# Mutations in a minibinder against a Xanthomonadaceae histidine phosphatase family protein

The target is a histidine phosphatase family protein from Xanthomonadaceae, possibly a single domain of it.

Target sequence: MRILLARHGETPWNAEGRYQGQIDIPLSPIGEAQAQALGARLASVDITRAVASPLSRAQLTAQLALGADRAGMLQTEPDLQEIAHGEWEGLLASEINDKDPSRLKAWREEPDTVLMPGGESLRLVLERSWRGLA

Starting binder sequence: MRRRRERELGDDRRFEITLRKDDNGRYWIRIRFGDDFTIEVFVPSAEDAERLVNAVRRLARELREGREDNIEYAFKYILLILMAFAFVLLWVR

The predicted pose of the binder on its target:
């Protein structure tokens, strides 16, 4: 069994260093170019199944990666959404550090120990992601 | 000696990790789990690619030190961790 994983292309919030979580921020022009480059790389690859998060940045990355001929195979799975960052969504790391420095430190050093305030933990993301792929 | 011999064999014998940069500056990580399972990861930045390779090597070492011999379990475990960072999955023949 051979599986390719692709991180979505860049968004404006990635470029600014803002936490996105489940807020639906679209790809930047750079992010679209990254997805197009991935599509060129995958043009000769025999892809038999494709699944992506419903977030637009993941959908467009997957569509460009598959190319027009194969885009119809793409299945959407809500359980593959990025971790809900909750109250951190839209904030810079510096803004989070002013409000909750100990949780930000734990997120960077021991991320599996952290529950996002108003959001999810990595354990919850892993459990739902596996359920969605089953 | 034993540690040195293992390092000379490269990555954990159950896992092979390859990092490649193509001519367009794009990064690919291939993780092989024996002969039966392969994960390939597209990562658009060098920073993320190095972070991901290091994380996978750490996880592979932990599974080895815990004496987990089930290749399918190791594949599923590493796949689940990687899914927290990747949002598009493609099955490849």
């Amino acid at each position: 069994m051979r599986i390719l994983l692709a991180r979505h292309g860049e968004t404006p919030w990635n470029a600014e260093g803002r936490y996105q979580g489940q807020i639906d921020i679209p790809l930047s022009p750079i992010g679209e170019a990254q997805a197009q480059a991935l599509g060129a790389r995958l043009a000769s690859v025999d892809i038999t199944r494709a699944v992506a998060s419903p977030l637009s940045r993941a959908q467009l990355t997957a569509q460009l990666a598959l190319g027009a001929d194969r885009a119809g195979m793409l299945q959407t799975e809500p359980d593959l959404q990025e971790i809900a960052h909750g109250e951190w969504e839209g904030l810079l790391a510096s803004e989070i550090n002013d409000k909750d420095p100990s949780r930000l430190k734990a997120w960077r050093e021991e991320p599996d120990t952290v529950l996002m305030p108003g959001g999810e933990s990595l354990r919850l993301v892993l459990e739902r992601s596996w359920r969605g792929l089953a | 000696m034993r540690r040195r011999r293992e390092r000379e064999l490269g990555d954990d014998r159950r896992f092979e990790i390859t990092l490649r940069k193509d001519d367009n500056g794009r990064y690919w990580i291939r993780i092989r789990f024996g002969d039966d399972f392969t994960i390939e990861v597209f990562v658009p930045s060098a920073e993320d690619a190095e972070r991901l390779v290091n994380a996978v090597r750490r996880l592979a070492r932990e599974l080895r030190e815990g004496r987990e011999d089930n290749i399918e379990y190791a594949f599923k475990y590493i796949l689940l961790i990687l899914m927290a960072f990747a949002f598009v999955l493609l099955w490849v023949r």

All structures and binding outcomes here come from computation, and none from experiment.

1. The first candidate carries Ala86Arg, at a binder loop position where alanine rests against target Leu5. Predicted affinity falls, and the starting design is retained. The mutant cannot be placed reliably on the target, so its contacts are unknown. A long, charged side chain may fit poorly where a methyl group meets a hydrophobic surface.

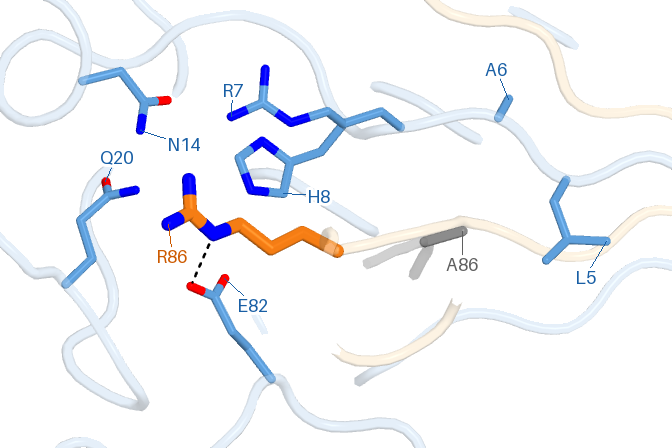
Ala86Arg near target Leu5, Arg7 and His8, with the old side chain in gray, the new one in orange and target residues in blue. Each close-up shows one of several predicted models, with close polar atoms joined by dashes; the discussion ignores those that don't recur across predictions.

2. Arg26Asn replaces an arginine in the binder's second strand that touches target Ala37 and hydrogen-bonds to its backbone. Predicted affinity rises sharply, making this the best design so far. Asn26 only grazes target Gln34 and Ala37, while binder Asn24 now meets that alanine. These contacts hardly explain so large a gain, though removing a positive charge near target Arg41 may help.

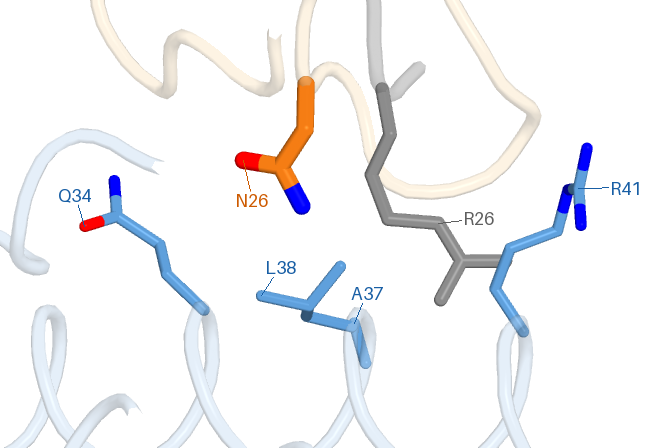
Arg26Asn beside target Gln34, Ala37, Leu38 and Arg41.

3. Arg93Tyr alters the binder's last residue, which lies against target Asp46 and Thr48 and holds Asp46 through a salt bridge and backbone hydrogen bonding. The result is a predicted loss, and the mutation is dropped. Tyrosine keeps only the Thr48 contact, suggesting that the polar links to the acidic Asp46 matter.

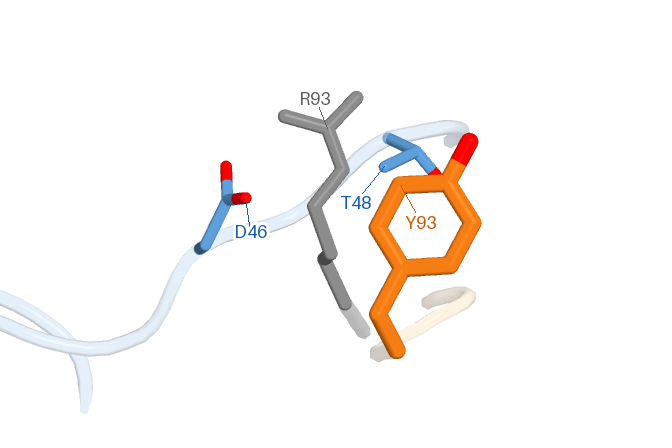
Arg93Tyr with target Asp46 and Thr48.

4. This candidate combines Leu80Val, Phe85Leu and Arg93Pro. In the binder's third helix, Leu80 touches target Trp130 and the Phe85 backbone bonds to target Arg7; binder Arg93 pairs with target Asp46. The modelled interface deteriorates greatly, and none is kept. Val80 meets target Leu126 instead, and Leu85 retains its bond. Proline, lacking both charge and an amide hydrogen, loses the salt bridge and backbone pairing with Asp46, though it bonds to target Arg2. That plausibly contributes, but no mutation is isolated.

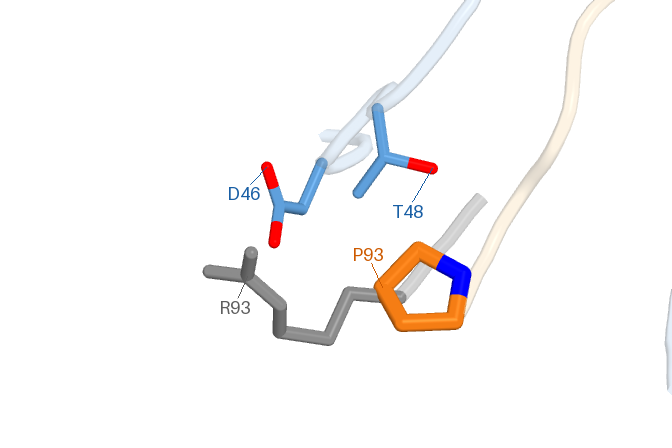
Arg93Pro with target Asp46 and Thr48.

5. Leu80Arg, Val88Leu and Leu90Phe come together. Binder Leu80 touches target Trp130; in the fourth strand, Val88 contacts target Ala6, Ala58 and Ala62, and Leu90 contacts target Leu4, Ile47 and Ala50. The candidate is predicted to bind better, and all three join Arg26Asn in the best design so far. The old contacts persist, while Leu88 adds target Thr61 and Phe90 reaches target Leu42, Ala62, Ala65 and Leu66. Fuller packing between the target's strands and helices is a likely reason, although the credit cannot be divided.

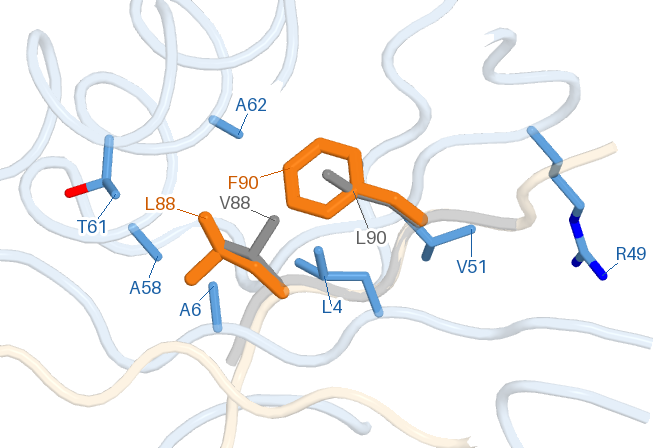
Leu90Phe and Val88Leu among target Leu4, Ala6, Ala58, Thr61 and Ala62.

6. The next mutations are Thr38Ala, Ile81Asn and Trp91His. Binder Thr38 pairs with the backbone of target Met1 and Ile3, Ile81 touches target Leu126, and Trp91 lies against target Ile3, Arg49, Val51 and Leu133. A large predicted loss follows, and the set is discarded. Backbone pairing survives, but Asn81 has no stable contact and His91 packs only against Arg49. Lost hydrophobic contact at one or both sites may be responsible.

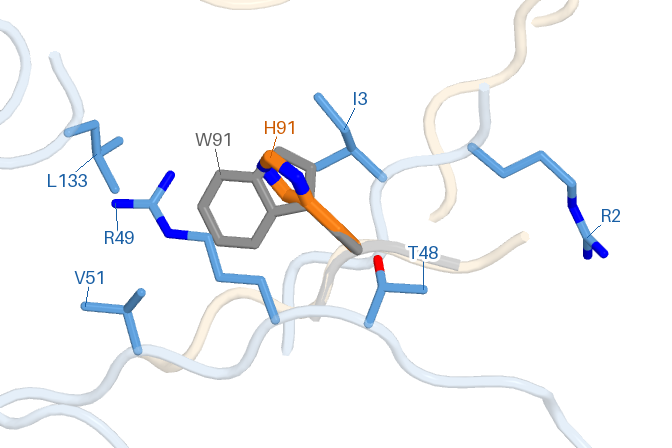
Trp91His near target Ile3, Arg49, Val51 and Leu133.

7. Here Trp91His accompanies Lys76Glu and Leu88Ile. Binder Trp91 covers the patch around target Val51, Lys76 touches target Trp130, and Leu88 meets target Ala6, Ala58, Thr61 and Ala62. Predicted affinity is about unchanged, and nothing is adopted. Glu76 still touches Trp130, Ile88 adds target Ala52, and His91 contacts target Ile3 and Arg49. Histidine is tolerated in this setting, which hints that Ile81Asn or Thr38Ala matters in candidate 6, unless the other mutations compensate here.

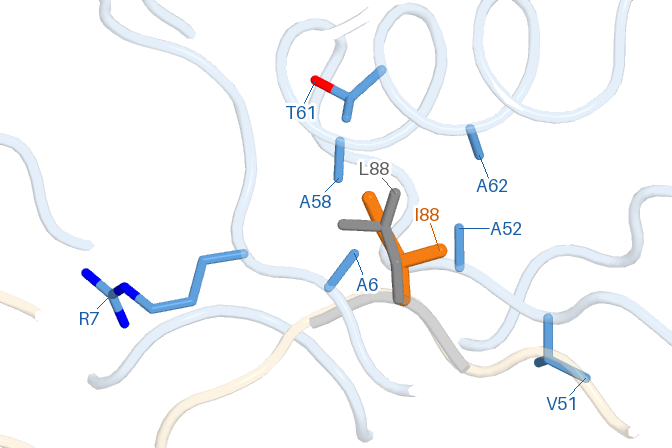
Leu88Ile among target Ala6, Ala52, Ala58, Thr61 and Ala62.

8. Arg30Ala, Asp48Trp and Arg93Leu each remove a binder charge. Arg30 sits near the like-charged target Arg41, while Asp48 and Arg93 form salt bridges with target Arg7 and Asp46, respectively. Predicted affinity falls steeply, so the charged residues stay. Ala30 makes no lasting contact, Trp48 leans on Arg7, and Leu93 touches only target Thr48. Losing the salt bridges probably outweighs any relief from repulsion.

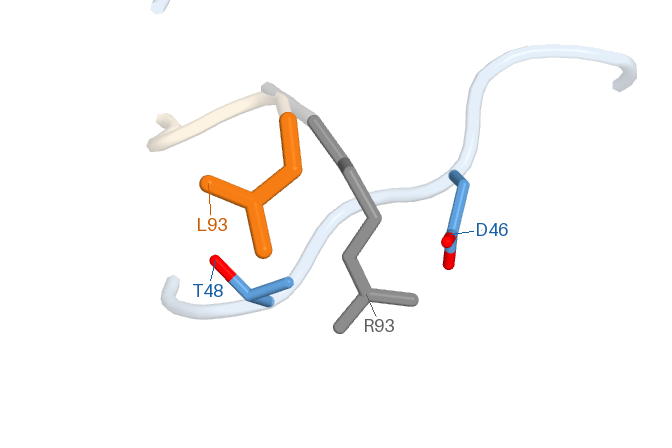
Arg93Leu with target Asp46 and Thr48.

9. Asn24Gln, Leu82Phe and Phe90Trp all enlarge binder side chains. Asn24 touches target Ala37, Leu82 touches target Leu5, and Phe90 fills the pocket around target Leu4 and Ile47. This candidate is predicted to bind worse and is set aside. The binder shifts, leaving Gln24 and Trp90 with glancing contacts and Phe82 with none that persist. Tryptophan may be too bulky for the pocket, though the other mutations could also drive the shift.

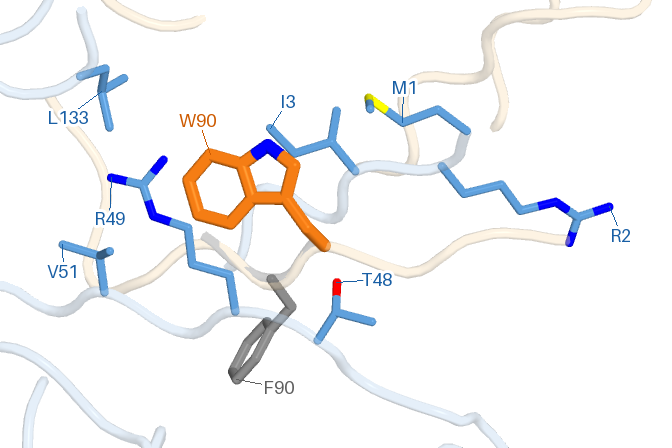
Phe90Trp near target Arg2, Ile3, Arg49 and Val51.

10. Phe42Leu changes a residue in the binder's third strand that contacts target Ala6 and Leu38 and pairs with the backbone of target Leu5 and Arg7. The predicted loss is large, and phenylalanine is retained. Leucine preserves only the backbone link to Leu5. The aromatic ring appears both to supply packing and to hold this end of the strand against the target.

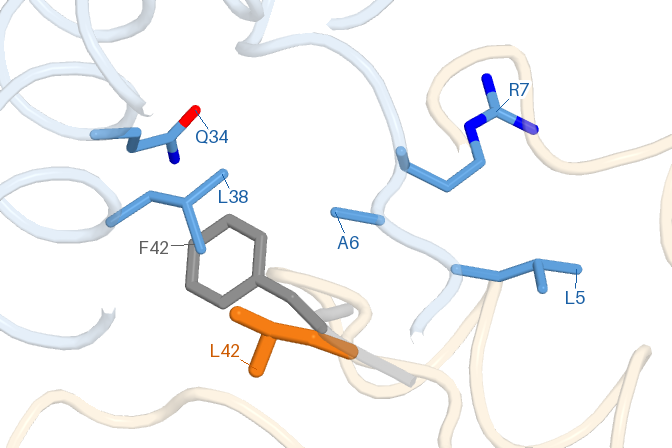
Phe42Leu beside target Leu5, Ala6, Arg7 and Leu38.

11. Asn26His and Arg51Gln are combined with Leu88Ile. Binder Asn26 lightly brushes target Gln34 and Ala37, Arg51 grazes target Trp107, and Leu88 occupies the alanine-rich site around target Ala58. The modelled interface holds roughly level, and the best design so far stands. His26 settles against Gln34, Gln51 remains peripheral, and Ile88 again adds target Ala52. Position 88 seems to accept either leucine or isoleucine.

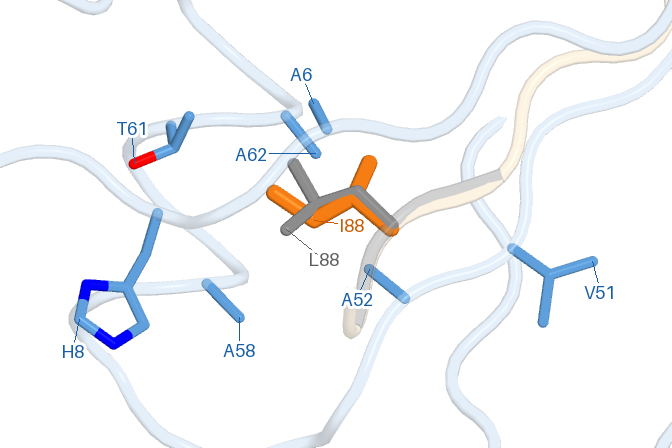
Leu88Ile with target Ala6, Ala52, Ala58, Thr61 and Ala62.

12. This candidate carries Glu40Asp, Phe42Trp and Trp91Glu. Binder Glu40 forms a salt bridge with target Arg2, Phe42 contacts target Ala6 and Leu38, and Trp91 covers target Ile3, Arg49, Val51 and Leu133. Predicted affinity falls markedly, and the set is rejected. Asp40 keeps its bridge, and Trp42 adds packing against target Arg7 and Gln34. Glu91 gains a salt bridge to Arg49 but leaves the hydrophobic residues. That trade may be costly, as may crowding by Trp42.

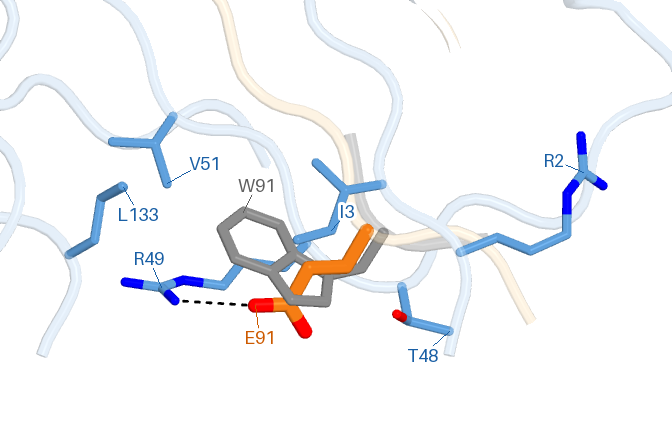
Trp91Glu near target Ile3, Arg49, Val51 and Leu133.

13. Phe37Gly, Lys76Arg and Leu79Val are made together. Binder Phe37 rests on target Met1, Lys76 on target Trp130, and Leu79 on target Ile3, Leu5 and Trp130. The candidate is predicted to bind far worse and is not kept. Gly37 scarcely reaches Met1, Val79 only skims Trp130, and Arg76 has no consistent partner. Reduced packing is a plausible cause, and glycine may also loosen the binder's third strand.

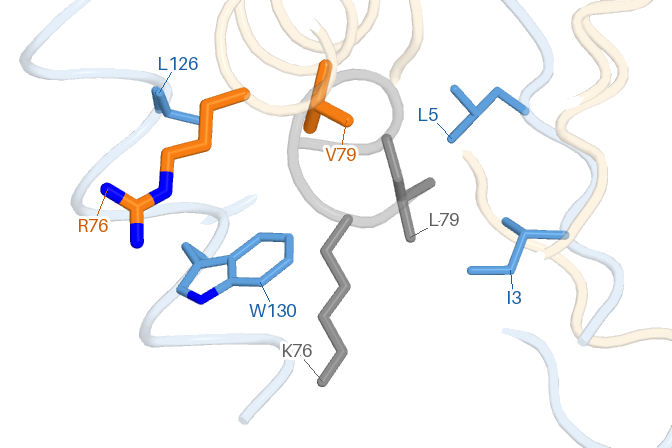
Leu79Val and Lys76Arg with target Ile3, Leu5, Leu126 and Trp130.

14. The mutations are Arg30Tyr, Phe90His and Arg93Ala. Binder Arg30 lies near target Arg41, Phe90 sits in the pocket by target Leu4, and Arg93 bridges to target Asp46. The modelled interface deteriorates severely, and all three are dropped. Tyr30 hardly meets Arg41, Ala93 loses steady contact, and His90 grazes a different region around target Arg7 and Glu82. A polar ring in place of phenylalanine, together with the missing salt bridge, may dislodge the fourth strand.

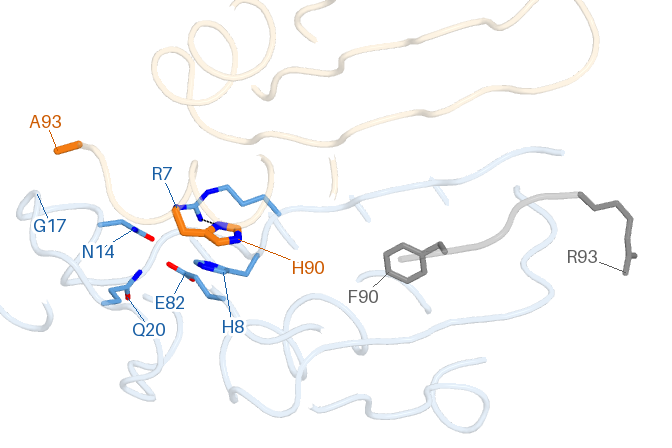
Phe90His and Arg93Ala, with the old binder laid onto the new pose and target Arg7, Asn14, Gln20 and Glu82 drawn.

15. Phe37Tyr adds a hydroxyl to the binder ring that touches target Met1. There is no clear predicted gain or loss, so phenylalanine stays. Tyrosine makes the same contact, suggesting that the ring does the work and the hydroxyl matters little.

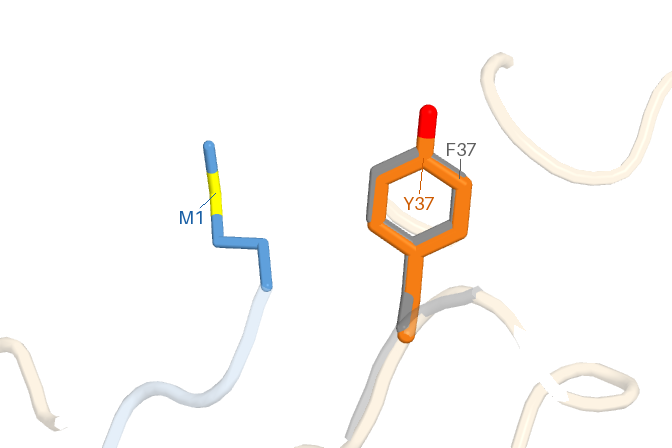
Phe37Tyr beside target Met1.

16. Leu79Tyr alters the binder helix residue that contacts target Ile3, Leu5 and Trp130. Predicted affinity falls, and leucine is retained. Tyrosine lies along target Leu126, Ser129, Trp130 and Leu133 and hydrogen-bonds to Ser129, but gives up Ile3 and Leu5. Valine loses these same strand contacts in candidate 13, so they may be worth more than added contact with the target's helix.

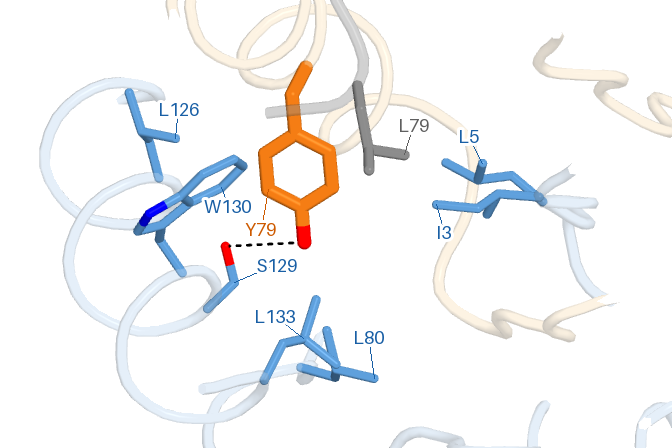
Leu79Tyr among target Ile3, Leu5, Leu126, Ser129, Trp130 and Leu133.

17. Phe87Arg replaces a ring in the binder's fourth strand that touches target His8, Gln81 and Glu82. The candidate is predicted to bind about equally well and is not adopted. Arginine keeps the backbone pairing with target Ala6 and Ser53, and hydrogen-bonds to target Ser129 and the backbone of target Asp79, Leu80 and Gln81. Repulsion from nearby target Arg128 and the loss of the ring may offset these bonds.

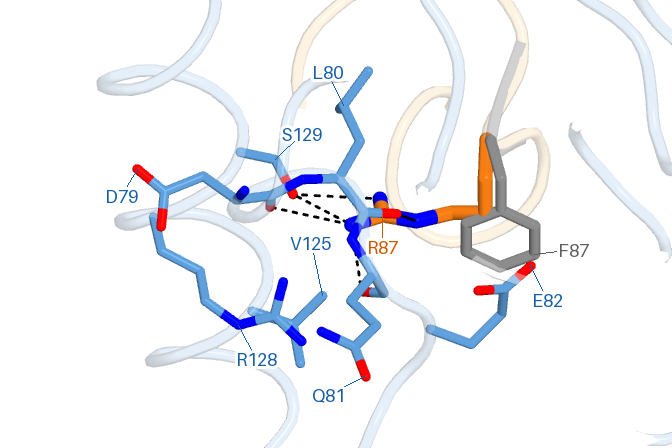
Phe87Arg near target Asp79, Leu80, Gln81, Glu82, Arg128 and Ser129.

18. Glu40Asp, now alone, shortens the binder residue that bridges to target Arg2, touches target Leu4 and pairs with the backbone of target Ile3 and Leu5. Predicted affinity stays about the same, and glutamate remains. Aspartate preserves all these interactions, so the loss in candidate 12 more likely stems from Phe42Trp, Trp91Glu or both.

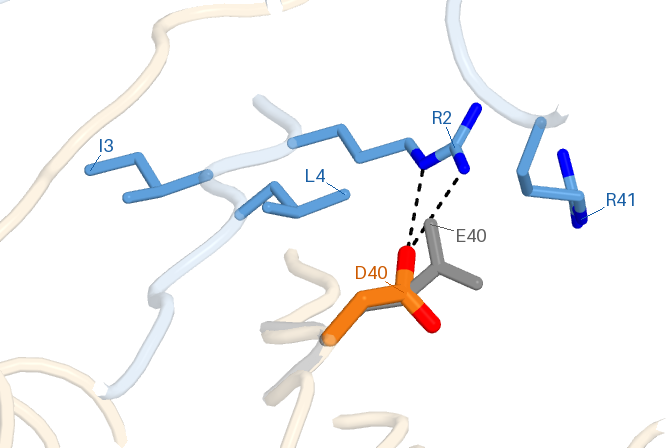
Glu40Asp with target Arg2, Ile3, Leu4 and Arg41.

The best design overall is candidate 5, which carries Arg26Asn, Leu80Arg, Val88Leu and Leu90Phe. It is predicted to bind far better than the starting design, and its interface is modelled with confidence.

Final binder sequence: MRRRRERELGDDRRFEITLRKDDNGNYWIRIRFGDDFTIEVFVPSAEDAERLVNAVRRLARELREGREDNIEYAFKYILRILMAFAFLLFWVR

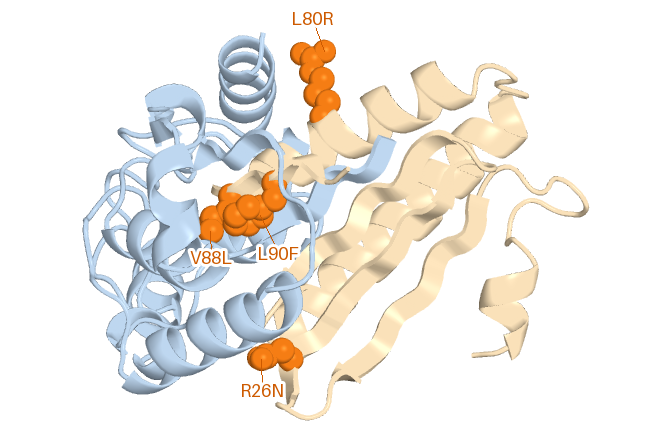
The final complex, with the target in pale blue, the binder in pale orange and side chains that differ from the start as orange spheres.

The predictions favor a binder whose third and fourth strands pair with the target backbone from Met1 to Arg7, with the fourth also pairing along target Thr48 to Ser53. Hydrophobic side chains of suitable size appear to secure this arrangement: phenylalanine at binder positions 42 and 90, leucine or isoleucine at 88, and leucine at 79, reaching target Ile3 and Leu5. Either phenylalanine or tyrosine serves at 37. Combined mutations give weaker support for binder Ile81 and for a ring at 91.

Among the binder's polar positions, the predictions favor asparagine over arginine at 26, and arginine at 93 facing target Asp46. Either acidic residue suits position 40 opposite target Arg2, and Asp48 probably helps opposite target Arg7. They argue against arginine at 86, leucine at 42, tyrosine at 79 and an uncharged residue at 93. Less certainly, they also disfavor tryptophan or histidine at 90, glutamate at 91, and smaller residues at 37 and 79.